The target is a bacterial YaaA family protein.

Target sequence: MQIIISPAKKMRVDNDDIGAARLPVFLTKTEELLTALRALDYTSLQKLWQCNDAIAELNYNRLQRMDLRRNLTPAVFSYDGLQYQHIAPNVLDEASLKYLGGHLKILSGFYGILSAFDGVVPYRLEMQARLACGGAKNLYAFWGS

Starting minibinder sequence: QTKKELQEKFMKILDKVIENGLNSDDPDNDGKVIRIEFSEDEDLKATKAEVYDKNGKKIKTKDY

Co-folded model of the target and the binder:
């Protein structure tokens, strides 16, 4: 049985205690989305993100520097939101961490499906964002079902 | 208030959603997927749960 939860918009880099176990399984599709995002100018990106100037500048700078294979944080440690604060993965025992790795998935508009310990970098791309990529008019079409 | 208390709350919500979403006697529970949406505000709650069978078909939805 698998449990799927939502990502959080706010993310951090933190791999001091536990490093990422593997790369996301759909990383090639994530590379396509990265190329599409980098083709947009700042104004188009801010409109896509529906955010204020501070958040837009932060994520624009992240996007310009992004390397999908370096400085990775395990997904469950990277998302910084209410549900992830309650998971509190940094205080879990080893058995609980193994349970998360085997049963918890995170559904991301950027990465597709993530296991709890897949290595990610901070990004901003919600599944409902209106980004066209690879002939698909939106992310629901891009990922299928 | 502590991180441990927060974790216990999260696990309790998970257990309740799983128990409500699955028939305990169903041999196919192993292949099922449960998608849970949570509140984003001050108090963590499950707001929606969707159950999918092993073939990816949505078989149950519950709004909280």
């Amino acid at each position: 049985m698998q449990i799927i939860i939502s990502p959080a918009k706010k993310m951090r880099v933190d791999n001091d205690d536990i490093g990422a176990a593997r790369l996301p399984v759909f990383l090639t599709k994530t590379e396509e989305l990265l190329t599409a995002l980098r083709a947009l100018d700042y104004t188009s990106l801010q409109k896509l993100w529906q955010c204020n100037d501070a958040i837009a500048e932060l994520n624009y700078n992240r996007l310009q520097r992004m390397d999908l294979r370096r400085n990775l944080t395990p997904a469950v440690f990277s998302y910084d939101g209410l549900q992830y604060q309650h998971i509190a993965p940094n205080v879990l025992d080893e058995a609980s961490l193994k349970y998360l790795g085997g049963h918890l998935k995170i559904l991301s508009g950027f990465y597709g499906i993530l296991s709890a310990f897949d290595g990610v970098v901070p990004y901003r791309l919600e599944m409902q964002a209106r980004l066209a990529c690879g002939g698909a008019k939106n992310l629901y079409a891009f990922w299928g079902s | 208030q502590t991180k441990k208390e927060l974790q216990e709350k999260f696990m309790k919500i998970l257990d309740k959603v799983i128990e409500n979403g699955l028939n305990s006697d169903d041999p196919d529970n192993d292949g099922k997927v449960i998608r849970i949406e949570f509140s984003e505000d001050e108090d963590l709650k499950a707001t929606k749960a969707e159950v999918y069978d092993k073939n990816g078909k949505k078989i149950k939805t519950k709004d909280y």

Every verdict on binding here is computed from the interface of a predicted structure, with nothing measured.

The first design carries N29→V + R35→W. Binder N29, in a loop, grazes target M1, while R35, on the binder's first strand, rests against target I4. The pair is predicted to destabilize the complex greatly and is dropped. No reliable binding geometry emerges; a rigid indole may fit poorly where flexible arginine lay, although neither mutation is tested alone.

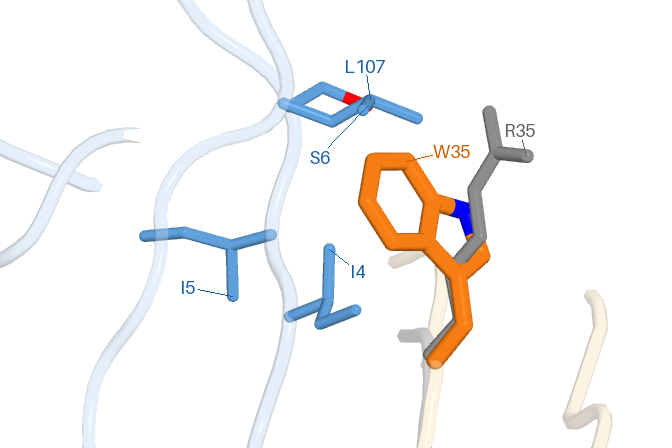
R35→W overlaid on the parent's pose, with the old side chain gray, the new one orange, and target I4, I5, S6 and L107 blue. Dashes in these pictures mark polar contacts in a single prediction; only those that persist from model to model count as bonds in the text.

F10→L + K32→L + S39→D alters a helix residue lying against target H86 and I87, a loop residue whose backbone hydrogen-bonds to target Q2, and another at the edge of target L82. Predicted affinity decreases sharply, and the parent sequence stands. Losing the broad aromatic face of F10 is one plausible cause.

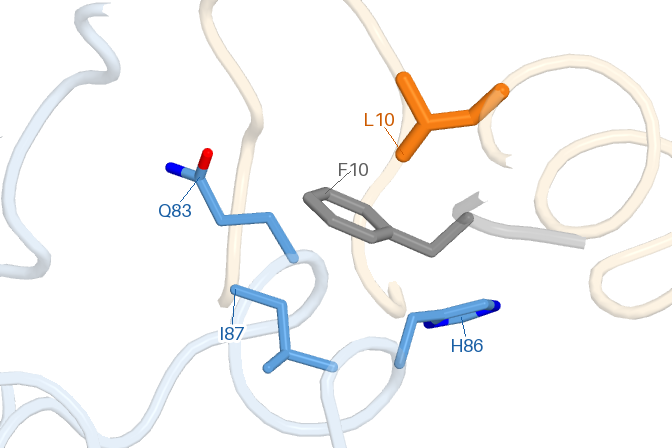
F10→L on the parent's pose, beside target Q83, H86 and I87.

I18→K replaces a helix isoleucine that contacts target M1. This single mutation is computed to be highly unfavorable and is discarded. The site probably needs a nonpolar partner for methionine, since burying lysine's charge means stripping away its water.

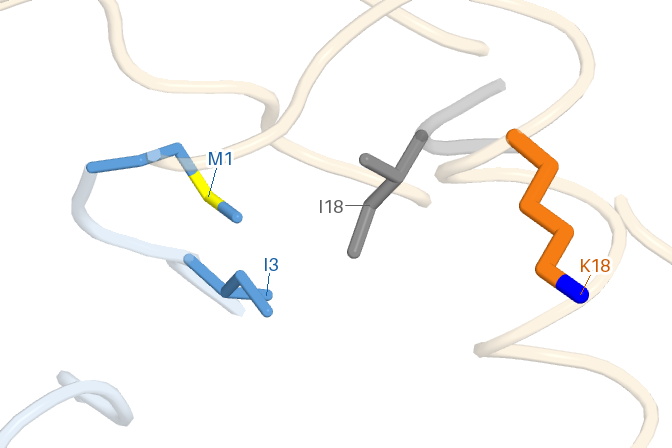
I18→K on the parent's pose, near target M1 and I3.

In I34→F + D41→Q, the strand isoleucine shares backbone hydrogen bonds with target Q2 and I4, and the loop aspartate skims target L82. The design is predicted to strengthen binding and becomes the parent sequence. F34 keeps the backbone bonds and adds packing against target M1, although binder I36 loses contact with target I3. Q41 remains peripheral, so the ring's meeting with methionine, a commonly favorable pairing, is the likelier but unproven explanation.

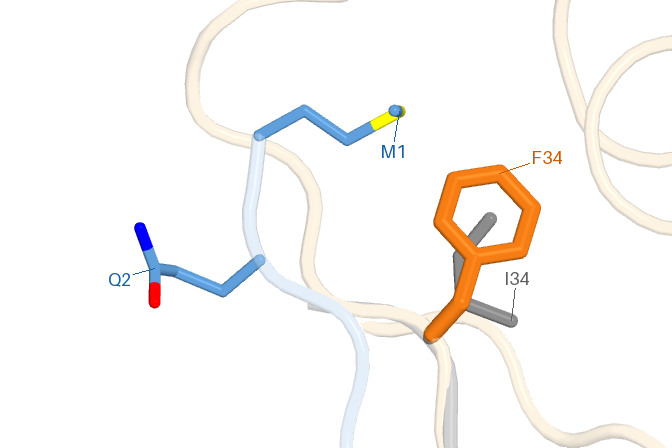
I34→F with target M1 and Q2.

K9→L + F10→I + D30→N changes two helix residues touching target H86, with F10 also reaching target I87, and a loop residue bonded through its backbone to target M1. The combination is expected to reduce affinity severely and is set aside. Again an aliphatic residue replaces F10, suggesting that its ring matters, though the other mutations may contribute.

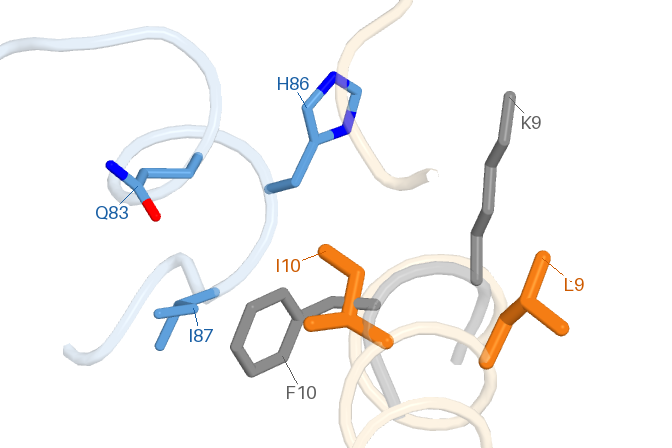
F10→I and K9→L with target Q83, H86 and I87.

Next comes L6→K + V33→A. Helix residue L6 leans on target H86, and strand residue V33 on target Q2 and I4. A large decrease in predicted affinity leaves the parent sequence unchanged. With no dependable model of the bound state, the contacts cannot say why.

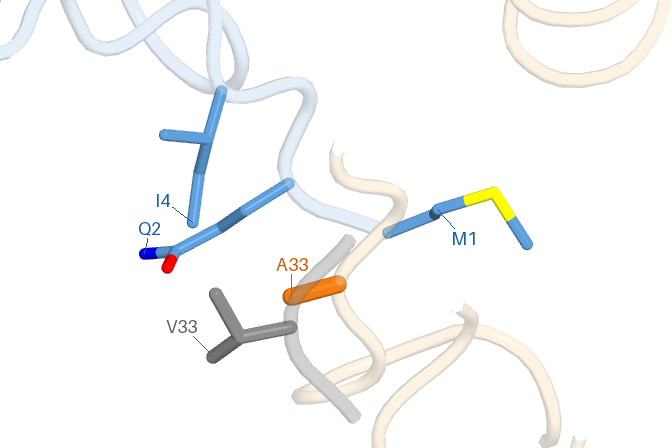
V33→A with target M1, Q2 and I4.

K32→N + E40→L involves two binder loop positions, the first backbone-bonded to target Q2 and the second scarcely reaching target L82. The pair is predicted to weaken binding markedly and is not kept. Asparagine could make the same backbone bond, so altered loop conformation is a possible cause.

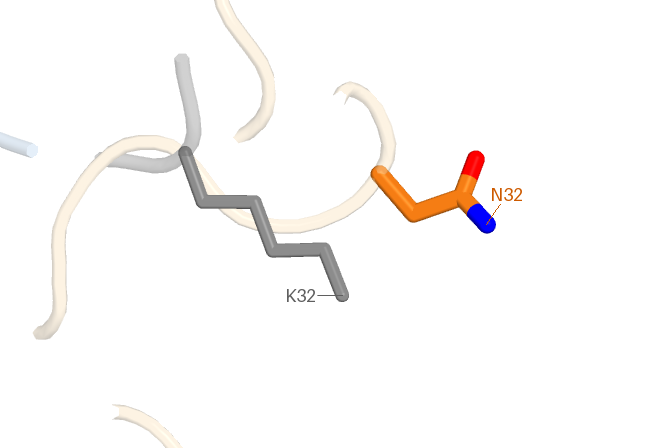
K32→N on the parent's pose, with no target residue close enough to draw.

L6→A + S39→D shortens the leucine beside target H86 and places a charge on the fringe of target L82. Computed to be strongly unfavorable, the design is dropped. Alanine may cover too little of the histidine, but S39→D has now appeared in two rejected designs and is also suspect.

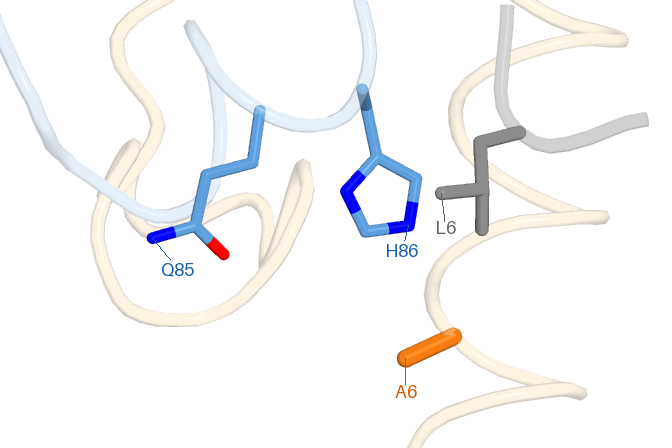
L6→A on the parent's pose, beside target Q85 and H86.

L6→K + Q7→H changes neighbors on the binder helix. L6 contacts target H86, while Q7 bonds to that residue backbone to backbone and touches target L92. Predicted affinity increases, and both mutations enter the parent sequence. K6 still lies against target H86, presumably using its methylene chain. H7 retains the glutamine's contacts, packs against target I87 and hydrogen-bonds to its backbone. An imidazole offers both a flat surface and polar nitrogens, which may explain the gain, though its effect is not isolated.

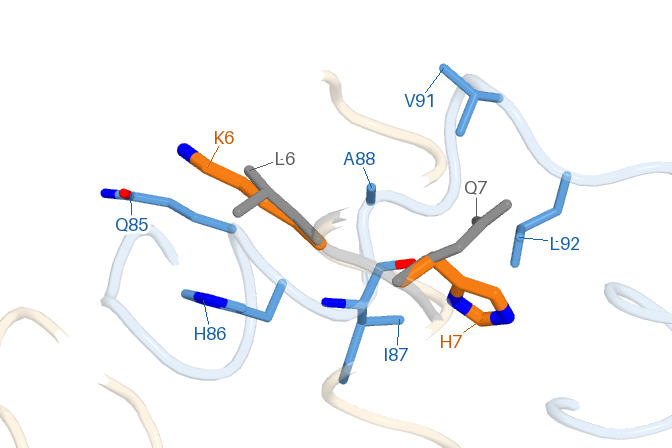
Q7→H and L6→K with target Q85, H86, I87, A88, V91 and L92.

K3→R + K6→R exchanges the helix lysines that meet target V91 and H86, respectively. The design is predicted to destabilize the complex substantially, so the lysines stay. Charge is conserved, which points to the size or shape of the guanidinium group at one or both sites.

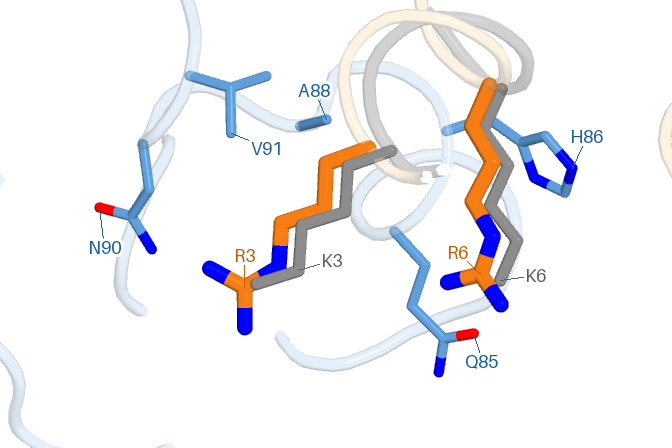
K3→R and K6→R with target Q85, H86, A88, N90 and V91.

H7→F + I36→W + Q41→I replaces the histidine bonded to target H86 and I87, a strand residue paired with target I4, and a loop residue bordering target L82. Predicted affinity decreases steeply, and none is retained. Phenylalanine cannot form histidine's side-chain hydrogen bond, and tryptophan may crowd the paired strands.

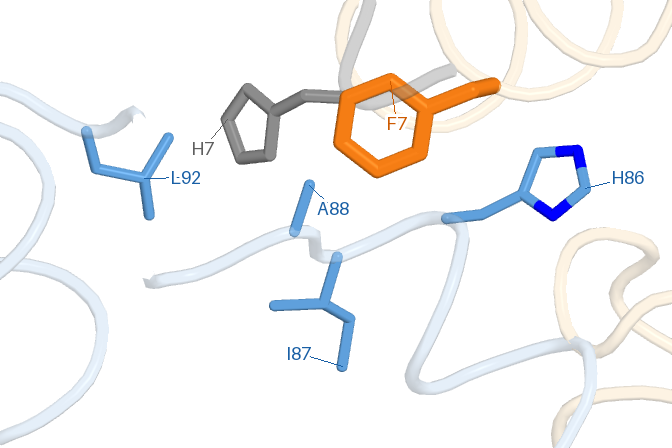
H7→F on the parent's pose, among target H86, I87, A88 and L92.

With K6→Y + R35→F, aromatic rings replace the long side chains lying on target H86 and I4. This is expected to reduce affinity greatly, and the parent sequence stands. One or both sites may prefer a flexible chain that packs along its length and leaves its tip in water.

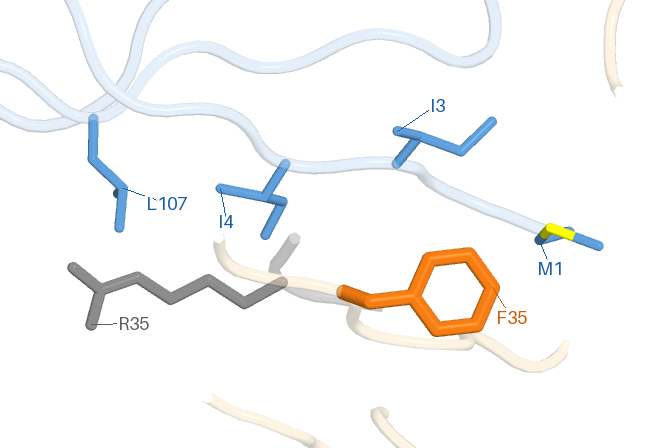
R35→F with target M1, I3, I4 and L107.

M11→Q + L14→F alters the binder helix where M11 brushes target Y99 and L14 sits against target I3. The pair is computed to be very unfavorable and is discarded. Phenylalanine may overfill the space by target I3, or glutamine may make the helix face too polar.

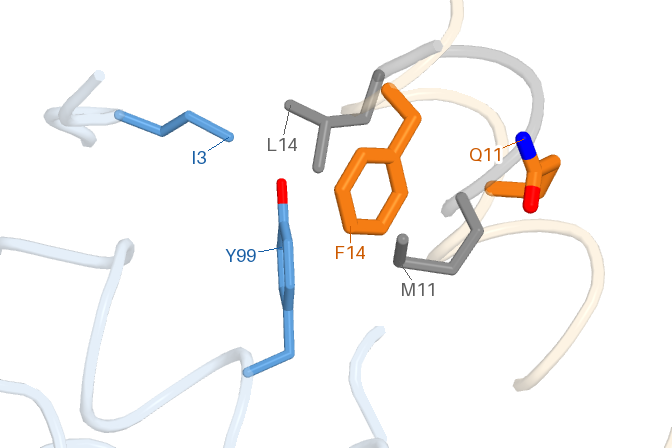
L14→F and M11→Q with target I3 and Y99.

F34→Q + I36→V modifies the strand whose backbone pairs with target Q2 and I4, including the ring that covers target M1. The design is predicted to weaken binding considerably and goes no further. Both mutations remove nonpolar surface, suggesting that backbone pairing needs support from the side chains around it.

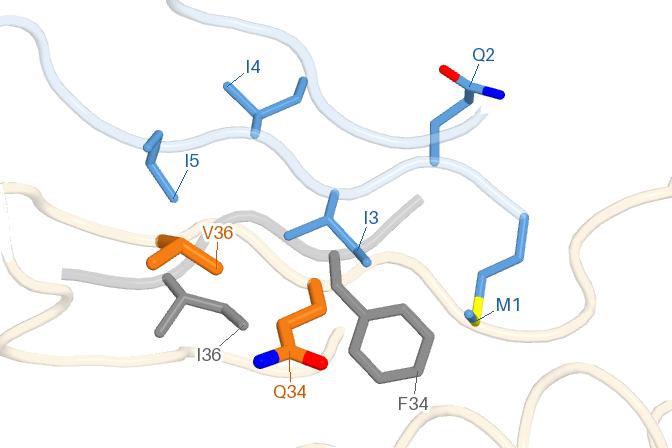
F34→Q and I36→V on the parent's pose, along target M1 through I5.

In V17→A + N29→Y + G31→D, neither helix residue V17 nor loop residue G31 has a persistent target contact, and N29 only grazes target M1. Together the mutations are predicted to stabilize the complex, and all are carried forward. Y29 now lies against target M1, and binder M11 settles onto target Y99. A second ring beside the target methionine may help, although A17 and D31, still without lasting contacts, could act through the binder's fold.

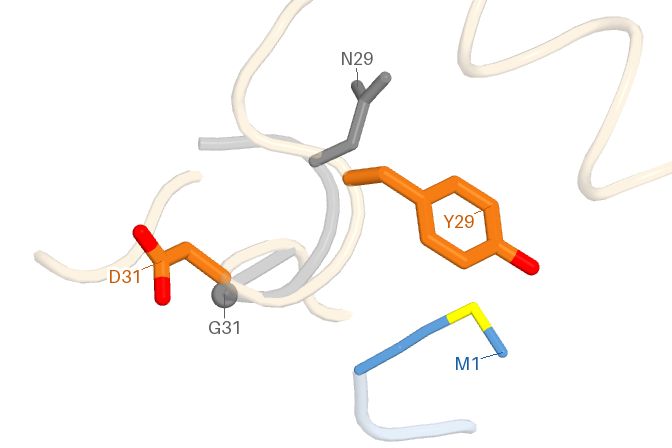
N29→Y and G31→D with target M1.

D30→L + R35→T + S39→Y changes the loop residue backbone-bonded to target M1, the arginine on target I4, and the serine near target L82. Predicted affinity decreases heavily, leaving the parent sequence in place. Leucine might reshape the loop, or threonine might fall short of target I4; the causes cannot be separated.

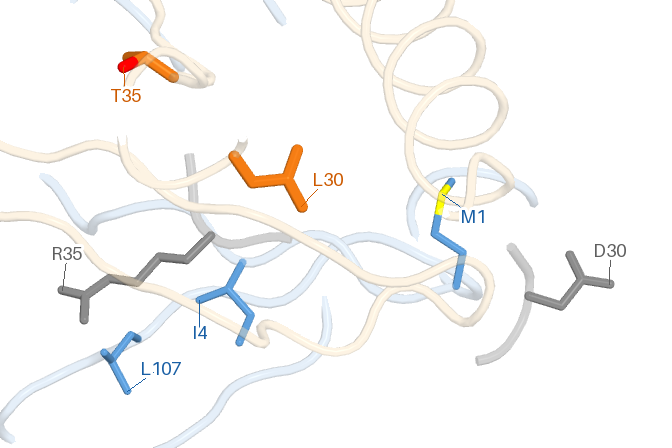
D30→L and R35→T on the parent's pose, with target M1, I4 and L107.

V33→A, now alone, trims the strand valine that contacts target Q2 and I4. It is expected to enhance affinity and joins the parent sequence. A33 hardly reaches either residue, while binder L22 gains contact with target M1. Binder K3 and M11 lose their packing with target A88 and Y99, and binder K32 loses its backbone bond to target Q2. The binder may be settling differently, but these contacts do not readily explain the gain. The same mutation was rejected alongside L6→K, which is also present here, so its effect apparently depends on the changes adopted since.

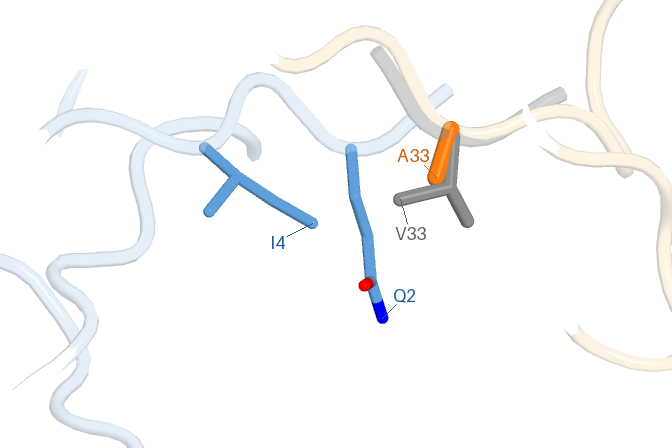
V33→A with target Q2 and I4.

K6→F + Y29→S + D30→N replaces the lysine on target H86 and two loop residues that hold target M1, one by packing and one through the backbone. The design is computed to be far less favorable and is dropped. Serine gives up the ring beside the methionine, while D30→N and an aromatic residue at position 6 each recur from rejected designs, so any of them could be responsible.

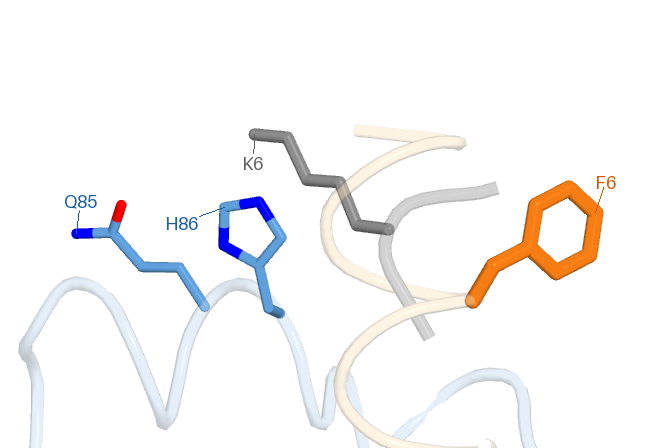
K6→F on the parent's pose, beside target Q85 and H86.

Y29→L + S39→M substitutes the tyrosine against target M1 and the serine at the margin of target L82. The pair is predicted to destabilize the complex severely and is not adopted. Hydrophobicity alone may not replace the ring at position 29, although every design that alters S39 has also fared poorly.

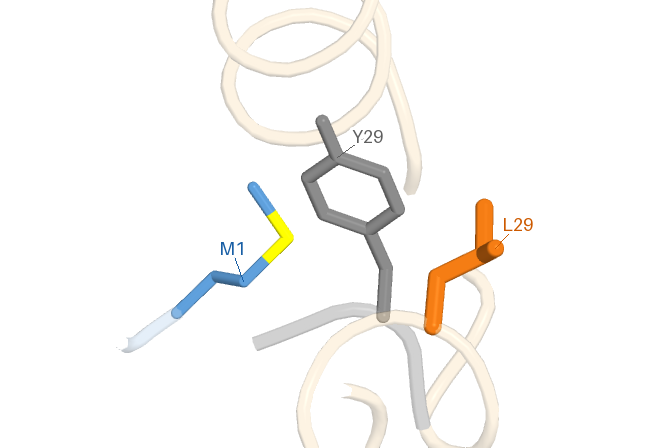
Y29→L on the parent's pose, next to target M1.

The best design overall carries L6→K + Q7→H + V17→A + N29→Y + G31→D + V33→A + I34→F + D41→Q. Its interface is modelled with confidence, and its predicted binding is far stronger than that of the starting design.

Final sequence: QTKKEKHEKFMKILDKAIENGLNSDDPDYDDKAFRIEFSEQEDLKATKAEVYDKNGKKIKTKDY

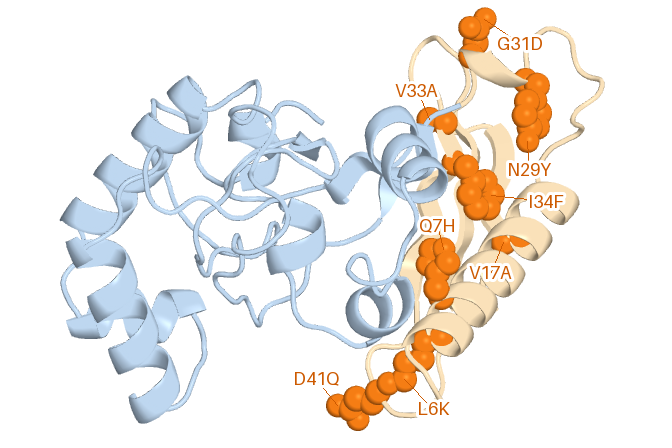
The final complex, with the target pale blue, the binder pale orange and the mutated side chains as orange spheres.

The predictions favor a binder that holds two parts of this target. At target M1 through I4, binder positions 30, 34 and 36 supply backbone hydrogen bonds. Aromatic Y29 and F34 join aliphatic I18 and L22 around target M1, L14 and I18 cover target I3, and the long R35 lies on target I4. A small residue at position 33 is favored only in the later sequence background. At target L82 through L92, binder K6, K9, F10 and L44 surround target H86, while H7 offers target I87 both a ring and a hydrogen bond. Binder K3 and F38 extend this patch to target V91 and Q83.

The clearest thing to avoid is lysine's charge at binder position 18. Less certainly, because the mutations come in groups, the predictions disfavor removing the rings at 10, 29 and 34, placing aromatic bulk at 6, 14, 35 or 36, and losing the polar ring at 7. The same caution applies to replacing D30, K32 or S39, or exchanging both K3 and K6 for arginine.